The target is ChaB, a putative cation transport regulator, and the sequence used may represent one domain of it. Its site comprises helical surfaces and an intervening loop, with a mixture of charged, polar and hydrophobic side chains.

Target sequence: MPYKNNSELPETVKENLPEHGQDIYREAFNSAWEEYKEPSERKGNASREETAHKVAWSAVKKKYEKDSKGNWVEKE

Starting antibody Fv: VH: QVQLVQSGAEVKKPGASVKVSCKASGYIFILGIIHWVRQAPGQGLEWMGYIHPLEDKIKYNEKFRGKATMTSDTSASTAYMELSSLRSDDTAVYYCARSGLFRYRLDYWGQGTTVTVSS VL: DIVMTQSPSTLSASVGDRVTITCKASQDIDNKLAWYQQKPGKAPKLLISDASNLQSGVPSRFSGSGSGTEFTLTISSLQPDDFATYFCQQYDDDSVTFGQGTKLEIK

Computed backbone of the complex, before any changes:
Amino acid sequence: MPYKNNSELPETVKENLPEHGQDIYREAFNSAWEEYKEPSERKGNASREETAHKVAWSAVKKKYEKDSKGNWVEKE
Amino acid sequence: QVQLVQSGAEVKKPGASVKVSCKASGYIFILGIIHWVRQAPGQGLEWMGYIHPLEDKIKYNEKFRGKATMTSDTSASTAYMELSSLRSDDTAVYYCARSGLFRYRLDYWGQGTTVTVSS
Amino acid sequence: DIVMTQSPSTLSASVGDRVTITCKASQDIDNKLAWYQQKPGKAPKLLISDASNLQSGVPSRFSGSGSGTEFTLTISSLQPDDFATYFCQQYDDDSVTFGQGTKLEIK
Repeated sequence: MPYKNNSELPETVKENLPEHGQDIYREAFNSAWEEYKEPSERKGNASREETAHKVAWSAVKKKYEKDSKGNWVEKE
Repeated sequence: QVQLVQSGAEVKKPGASVKVSCKASGYIFILGIIHWVRQAPGQGLEWMGYIHPLEDKIKYNEKFRGKATMTSDTSASTAYMELSSLRSDDTAVYYCARSGLFRYRLDYWGQGTTVTVSS
Repeated sequence: DIVMTQSPSTLSASVGDRVTITCKASQDIDNKLAWYQQKPGKAPKLLISDASNLQSGVPSRFSGSGSGTEFTLTISSLQPDDFATYFCQQYDDDSVTFGQGTKLEIK
């Protein structure tokens, strides 16, 4: 289900990512939700929601990384 | 709507290099893979490789390893392919084309860039 | 490498004809095959994916069938706009291979 704003994101996303990371997550999730809506466009038996969450986290990981304390911080 | 716009035609001498650009629009650049495809005059299609911008991964068809160098600029939504040490048999139309991240069907294509290598 | 072999190389036909183009893979590729149409001076256009899935905006006279190693593209009633070169393409592995193409000419 696409997210209208960051307040609708999963709690783990909101609690772990700064606002800009949440923006990246939401935009990537919503775009992947539409791009991979058909099962034939997805990997294996993955659900539409599962696919969109996986892509969204991959997009976040291009800009953010988990530091030694477990906090998500911006890559240089 | 998805669009791939390539740089213009190039005429080069043997031994030179050329860099072709492919500007993507109408989708989030990292949510698709950019493939490069060659077509020599009167010939079929030949896959050269891809850039996977989400994973920062590049795969070359081994035939073109050392000849082609693929790069991208995510902030500009642009993929590049550079051909080095040009020879007359590098004369071809070079296409960029997009696929999804999981199935490599090429749903959108650039208009093609003609590279002519002549003395 | 997975080798894709198309037949025939050239096909002459008239408007209204039913035509069939075949593509043979050197190994089982499941249904992971696409068909493209290319007109002179133009980029290829995706017609069919997953062997039989017609792309949006492609006329229903185009159809695809097959699985494993043998695949067909059928045009049920040839139109003037359909004279072009057709390519098959596999995507069963982390690479792409095209067939050599079939040129469909007006008789």

Residues are numbered sequentially along each chain, not by an antibody scheme. Every structure and binding outcome described here is computed rather than measured.

The first mutant has tyrosine in place of heavy Pro53 and leucine in place of heavy Phe102. The proline's backbone hydrogen-bonds to target Lys62, and the phenylalanine lies against target Tyr36, Arg42, Lys43, Thr51 and Val55. When both mutations enter the starting design, predicted binding declines sharply. No reliable pose emerges, and their effects cannot be separated. The starting design remains the running best.

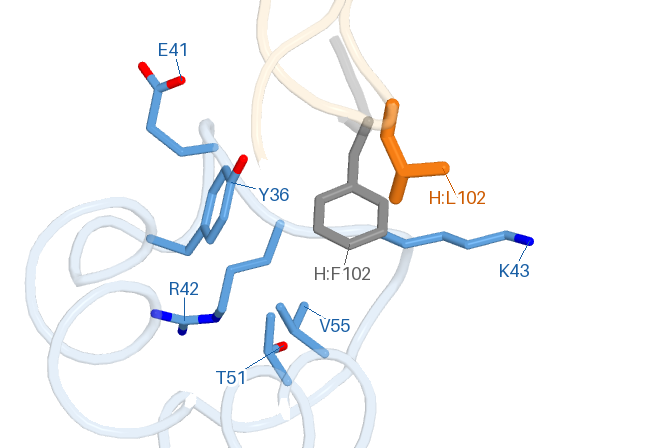
Leucine (orange) in place of heavy Phe102 (gray), overlaid on the earlier pose, with target Tyr36, Glu41, Arg42, Lys43, Thr51 and Val55 (blue). Each close-up shows one of several predicted models, with close polar atoms joined by dashes; only those that persist from model to model count as bonds in the text.

Histidine is placed next at heavy Arg105, which forms a salt bridge with target Glu41. This mutant is predicted to bind about as tightly as the running best and is not retained. The histidine makes no stable contact, and the pose shifts, bringing the backbone of heavy Leu101 and Phe102 into hydrogen bonds with target Glu35. These may offset the lost bridge and lost Leu101 contacts.

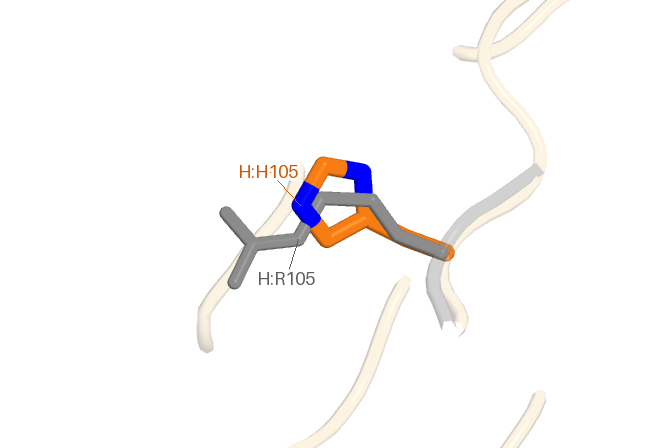
Histidine in place of heavy Arg105, with the old binder overlaid on the new pose.

Serine in place of heavy Asp107 and aspartate in place of light Asn31 alter two residues without stable target contacts. Compared with the running best, this mutant is predicted to bind tighter, and both mutations are carried forward. Neither new residue engages the target, but heavy Arg103 gains a hydrogen bond to the backbone of target Arg42, while heavy Leu101 leaves target Val55. The benefit is probably indirect and cannot be assigned to either mutation.

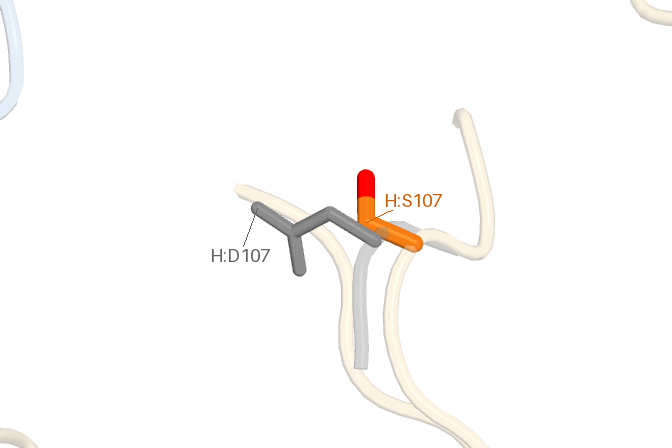
Serine in place of heavy Asp107.

Leucine in place of heavy Phe102 is now paired with lysine in place of heavy Arg105. The ring occupies the patch around target Tyr36, and the arginine bonds to target Glu41 and the Ser40 backbone. With these mutations in the running best, predicted binding declines greatly, and both are dropped. No dependable pose is found. Leucine at 102 is shared with the first mutant, which casts suspicion on it without isolating it.

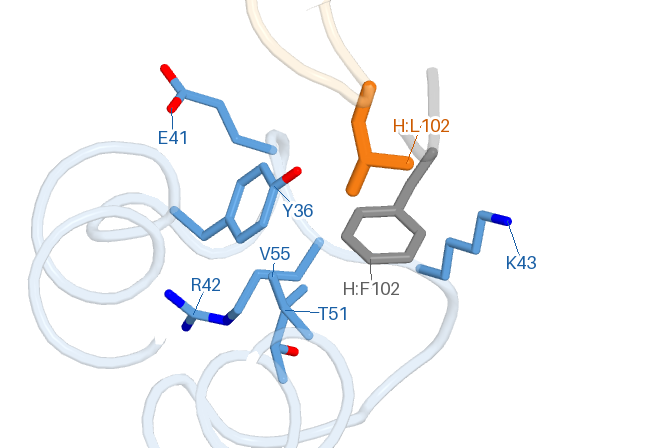
Leucine in place of heavy Phe102, with target Tyr36, Arg42, Lys43, Thr51 and Val55.

Another mutant has leucine in place of heavy Pro53, the partner of target Lys62, and proline in place of heavy Arg103, which touches target Ser40, Glu41 and Arg42. It is predicted to bind far less tightly than the running best and is discarded. Leu53 keeps the backbone bond, but Pro103 has no stable contact and heavy Phe102 loses target Thr51. Proline cannot donate arginine's hydrogen bonds and may distort CDR-H3, although this pair alone cannot establish the cause.

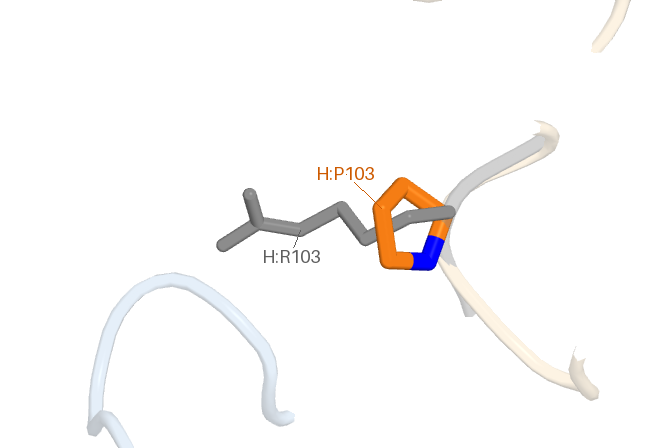
Proline in place of heavy Arg103, with the old binder overlaid on the new pose.

Asparagine in place of heavy Leu54 changes a CDR-H2 residue resting on target Val55, Ser58 and Ala59. Against the running best, the mutant's predicted binding is much weaker, so leucine stays. Asparagine retains only the Ser58 contact. Its amide is similar in size but probably too polar to cover valine and alanine favorably.

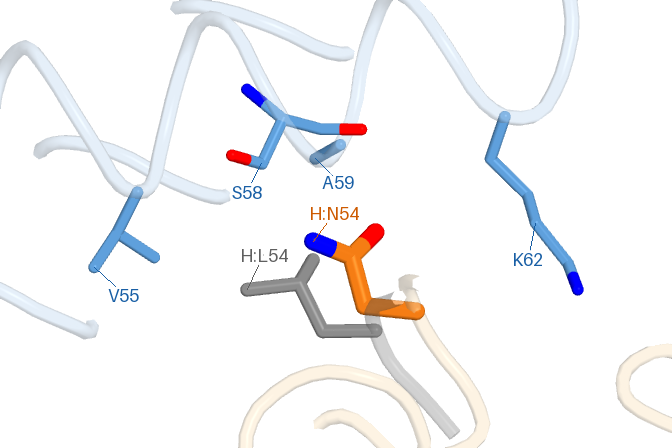
Asparagine in place of heavy Leu54, with target Val55, Ser58, Ala59 and Lys62.

Glutamate in place of heavy Leu54 alters the same contact with that target helix. When it is introduced into the running best, predicted binding falls steeply, and leucine is again kept. There is no trustworthy pose to inspect, but both substitutions are consistent with a need for a nonpolar side chain.

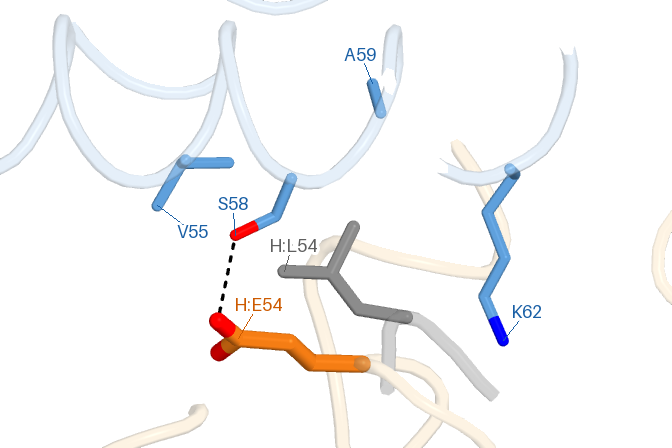
Glutamate in place of heavy Leu54, with target Val55, Ser58, Ala59 and Lys62.

Asparagine in place of heavy Phe102 exchanges the ring that touches target Tyr36, Arg42, Lys43, Thr51 and Val55 for an amide. The mutant is predicted to bind far less tightly than the running best and is set aside. Its pose is uncertain. A small polar group presumably cannot span the aromatic and aliphatic surfaces that the ring covers.

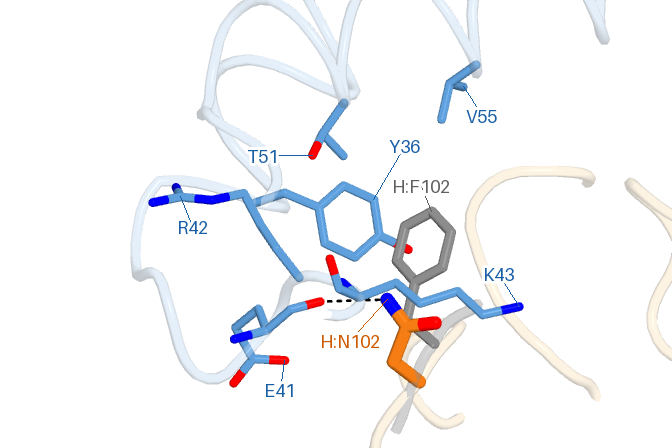
Asparagine in place of heavy Phe102, with target Tyr36, Arg42, Lys43, Thr51 and Val55.

Tyrosine in place of heavy Asp56 comes with asparagine in place of heavy Arg105. The original residues form salt bridges with target Lys62 and Glu41, respectively. Relative to the running best, predicted binding is far weaker, and neither mutation is kept. No reliable pose results. Removing both charge pairs may be responsible, as may the bulk of tyrosine.

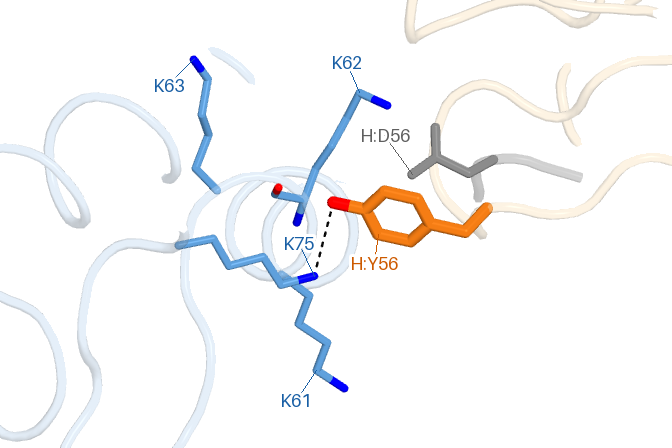
Tyrosine in place of heavy Asp56, with target Lys61, Lys62, Lys63 and Lys75.

Glutamate in place of heavy Phe102 puts an acid where the ring meets target Arg42, Lys43 and their uncharged neighbors. On its introduction into the running best, predicted binding declines sharply, and phenylalanine stays. The complex cannot be placed with confidence. Despite its basic residues, this patch appears to reward broad nonpolar contact more than an opposing charge.

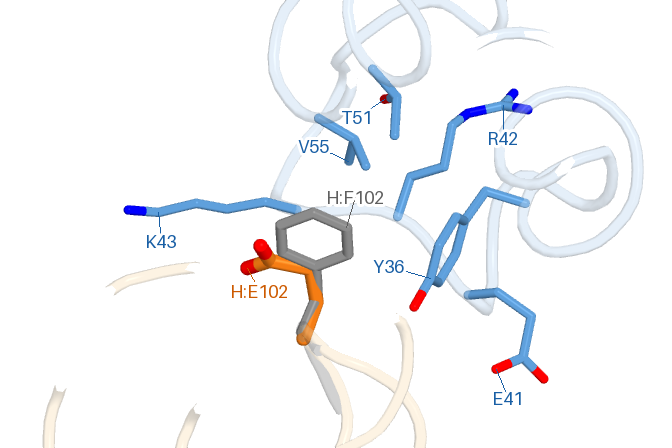
Glutamate in place of heavy Phe102, overlaid on the earlier pose, with target Tyr36, Glu41, Arg42, Lys43, Thr51 and Val55.

Leucine in place of heavy Pro53, whose backbone bonds to target Lys62, is next made alone. This mutant is predicted to bind far more tightly than the running best and replaces it. The backbone bond persists, heavy Leu54 reaches target Lys62, and heavy Leu31 moves from target Ser31 and Tyr36 to Ala28 and Val55. Heavy Leu101 also stops resting against target Tyr36. Leucine may let CDR-H2 settle differently, a benefit that need not extend to tyrosine. The result also implicates Pro103 in the earlier double mutant.

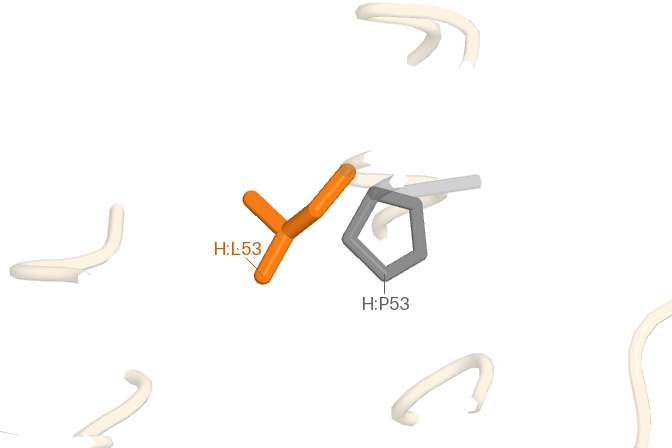
Leucine in place of heavy Pro53.

Histidine in place of heavy Gly100 adds a side chain where glycine only grazes target Glu35 and Tyr36. Set against the running best, the mutant has much weaker predicted binding and is rejected. Histidine contacts both residues and hydrogen-bonds to target Glu41, while the bond to target Ser40 passes from heavy Arg105 to Arg103. These contacts do not explain the loss; the loop may need glycine's small size or flexibility.

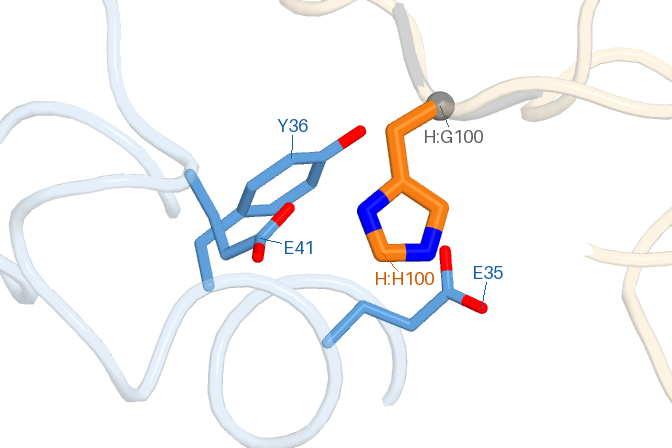
Histidine in place of heavy Gly100, with target Glu35, Tyr36 and Glu41.

Arginine in place of light Gln55 and aspartate in place of light Tyr91 change residues with no persistent target contact. When both are introduced into the running best, predicted binding improves, and they are carried forward. Arg55 forms a salt bridge with target Glu41, Asp91 makes no stable contact, and heavy Arg103 loses its bond to target Arg42. The new bridge is a plausible contributor, but it is not isolated.

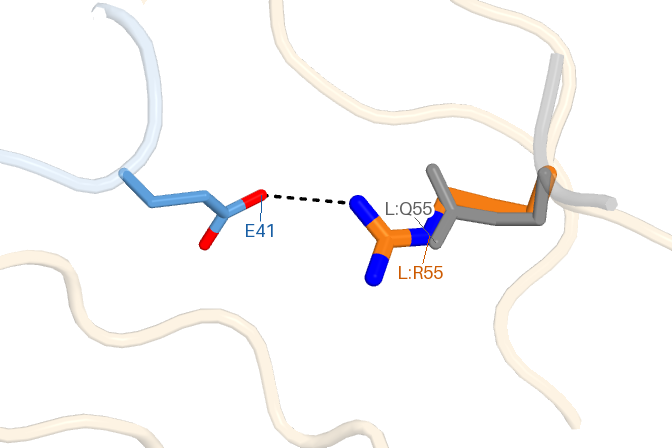
Arginine in place of light Gln55, with target Glu41.

Glutamine then returns in place of light Arg55, the partner of target Glu41, alongside valine in place of heavy Lys57, which has no stable contact. The mutant is predicted to bind about as tightly as the running best, which is unchanged. Neither new residue engages the target. The bridge may therefore be dispensable, with light Asp91 supplying the earlier gain, or valine may compensate for its loss.

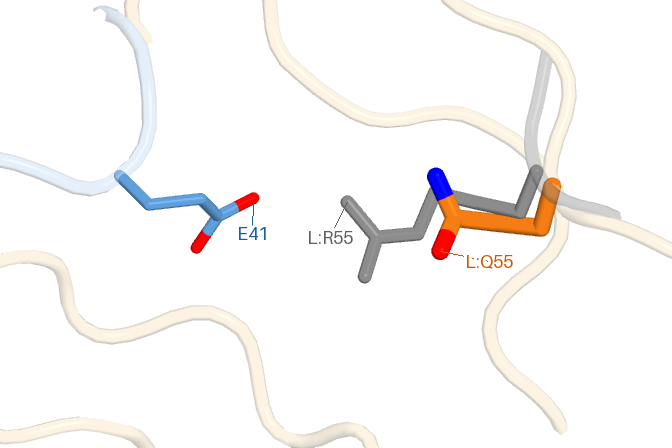
Glutamine in place of light Arg55, with target Glu41.

Lysine in place of heavy Arg105, which bonds to target Ser40 and Glu41, is now made alone. Mutant and running best are predicted to bind about the same, and arginine is retained. Lysine preserves both interactions, suggesting that either cation serves. Light Asp50 gains a hydrogen bond to target Ser40 but approaches the like-charged Glu41. Although the background has changed, this tolerance points to Leu102 as the liability in their earlier pairing.

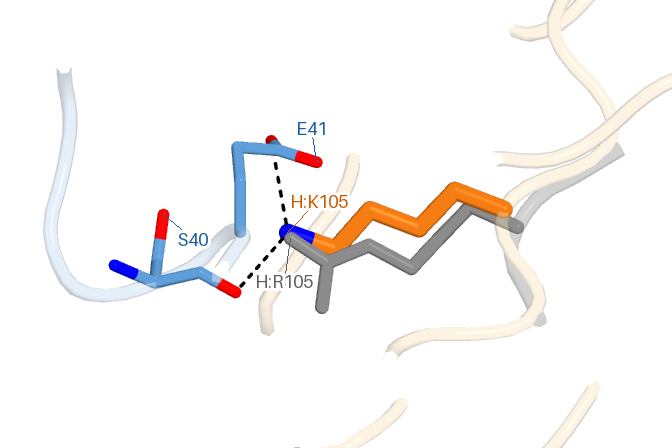
Lysine in place of heavy Arg105, with target Ser40 and Glu41.

The best design overall carries heavy Leu53 and Ser107 with light Asp31, Arg55 and Asp91. It has a confidently modelled interface and is predicted to bind far better than the starting design.

Final sequence: VH: QVQLVQSGAEVKKPGASVKVSCKASGYIFILGIIHWVRQAPGQGLEWMGYIHLLEDKIKYNEKFRGKATMTSDTSASTAYMELSSLRSDDTAVYYCARSGLFRYRLSYWGQGTTVTVSS VL: DIVMTQSPSTLSASVGDRVTITCKASQDIDDKLAWYQQKPGKAPKLLISDASNLRSGVPSRFSGSGSGTEFTLTISSLQPDDFATYFCQQDDDDSVTFGQGTKLEIK

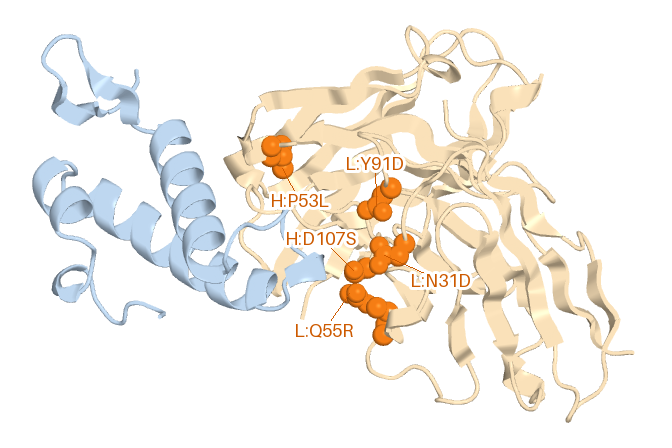
The final complex, with the target pale blue, the binder pale orange and side chains that differ from the start as orange spheres.

The predictions favor two hydrophobic anchors: phenylalanine at heavy 102, across the patch around target Tyr36, and leucine at heavy 54, against target Ser58 and Ala59. They also favor leucine over proline at heavy 53, with heavy Leu31 and Leu101 covering target Val55. Charge pairs surround this core, joining heavy Asp56 to target Lys62, the untested heavy Arg98 to target Glu35, and heavy Arg105 and light Arg55 to target Glu41, although each Glu41 bridge appears replaceable. The predictions disfavor polar or acidic residues at either anchor, histidine in place of heavy Gly100, and the joint replacement of heavy Asp56 and Arg105. On less direct evidence, they also disfavor leucine at heavy 102 and proline at heavy 103.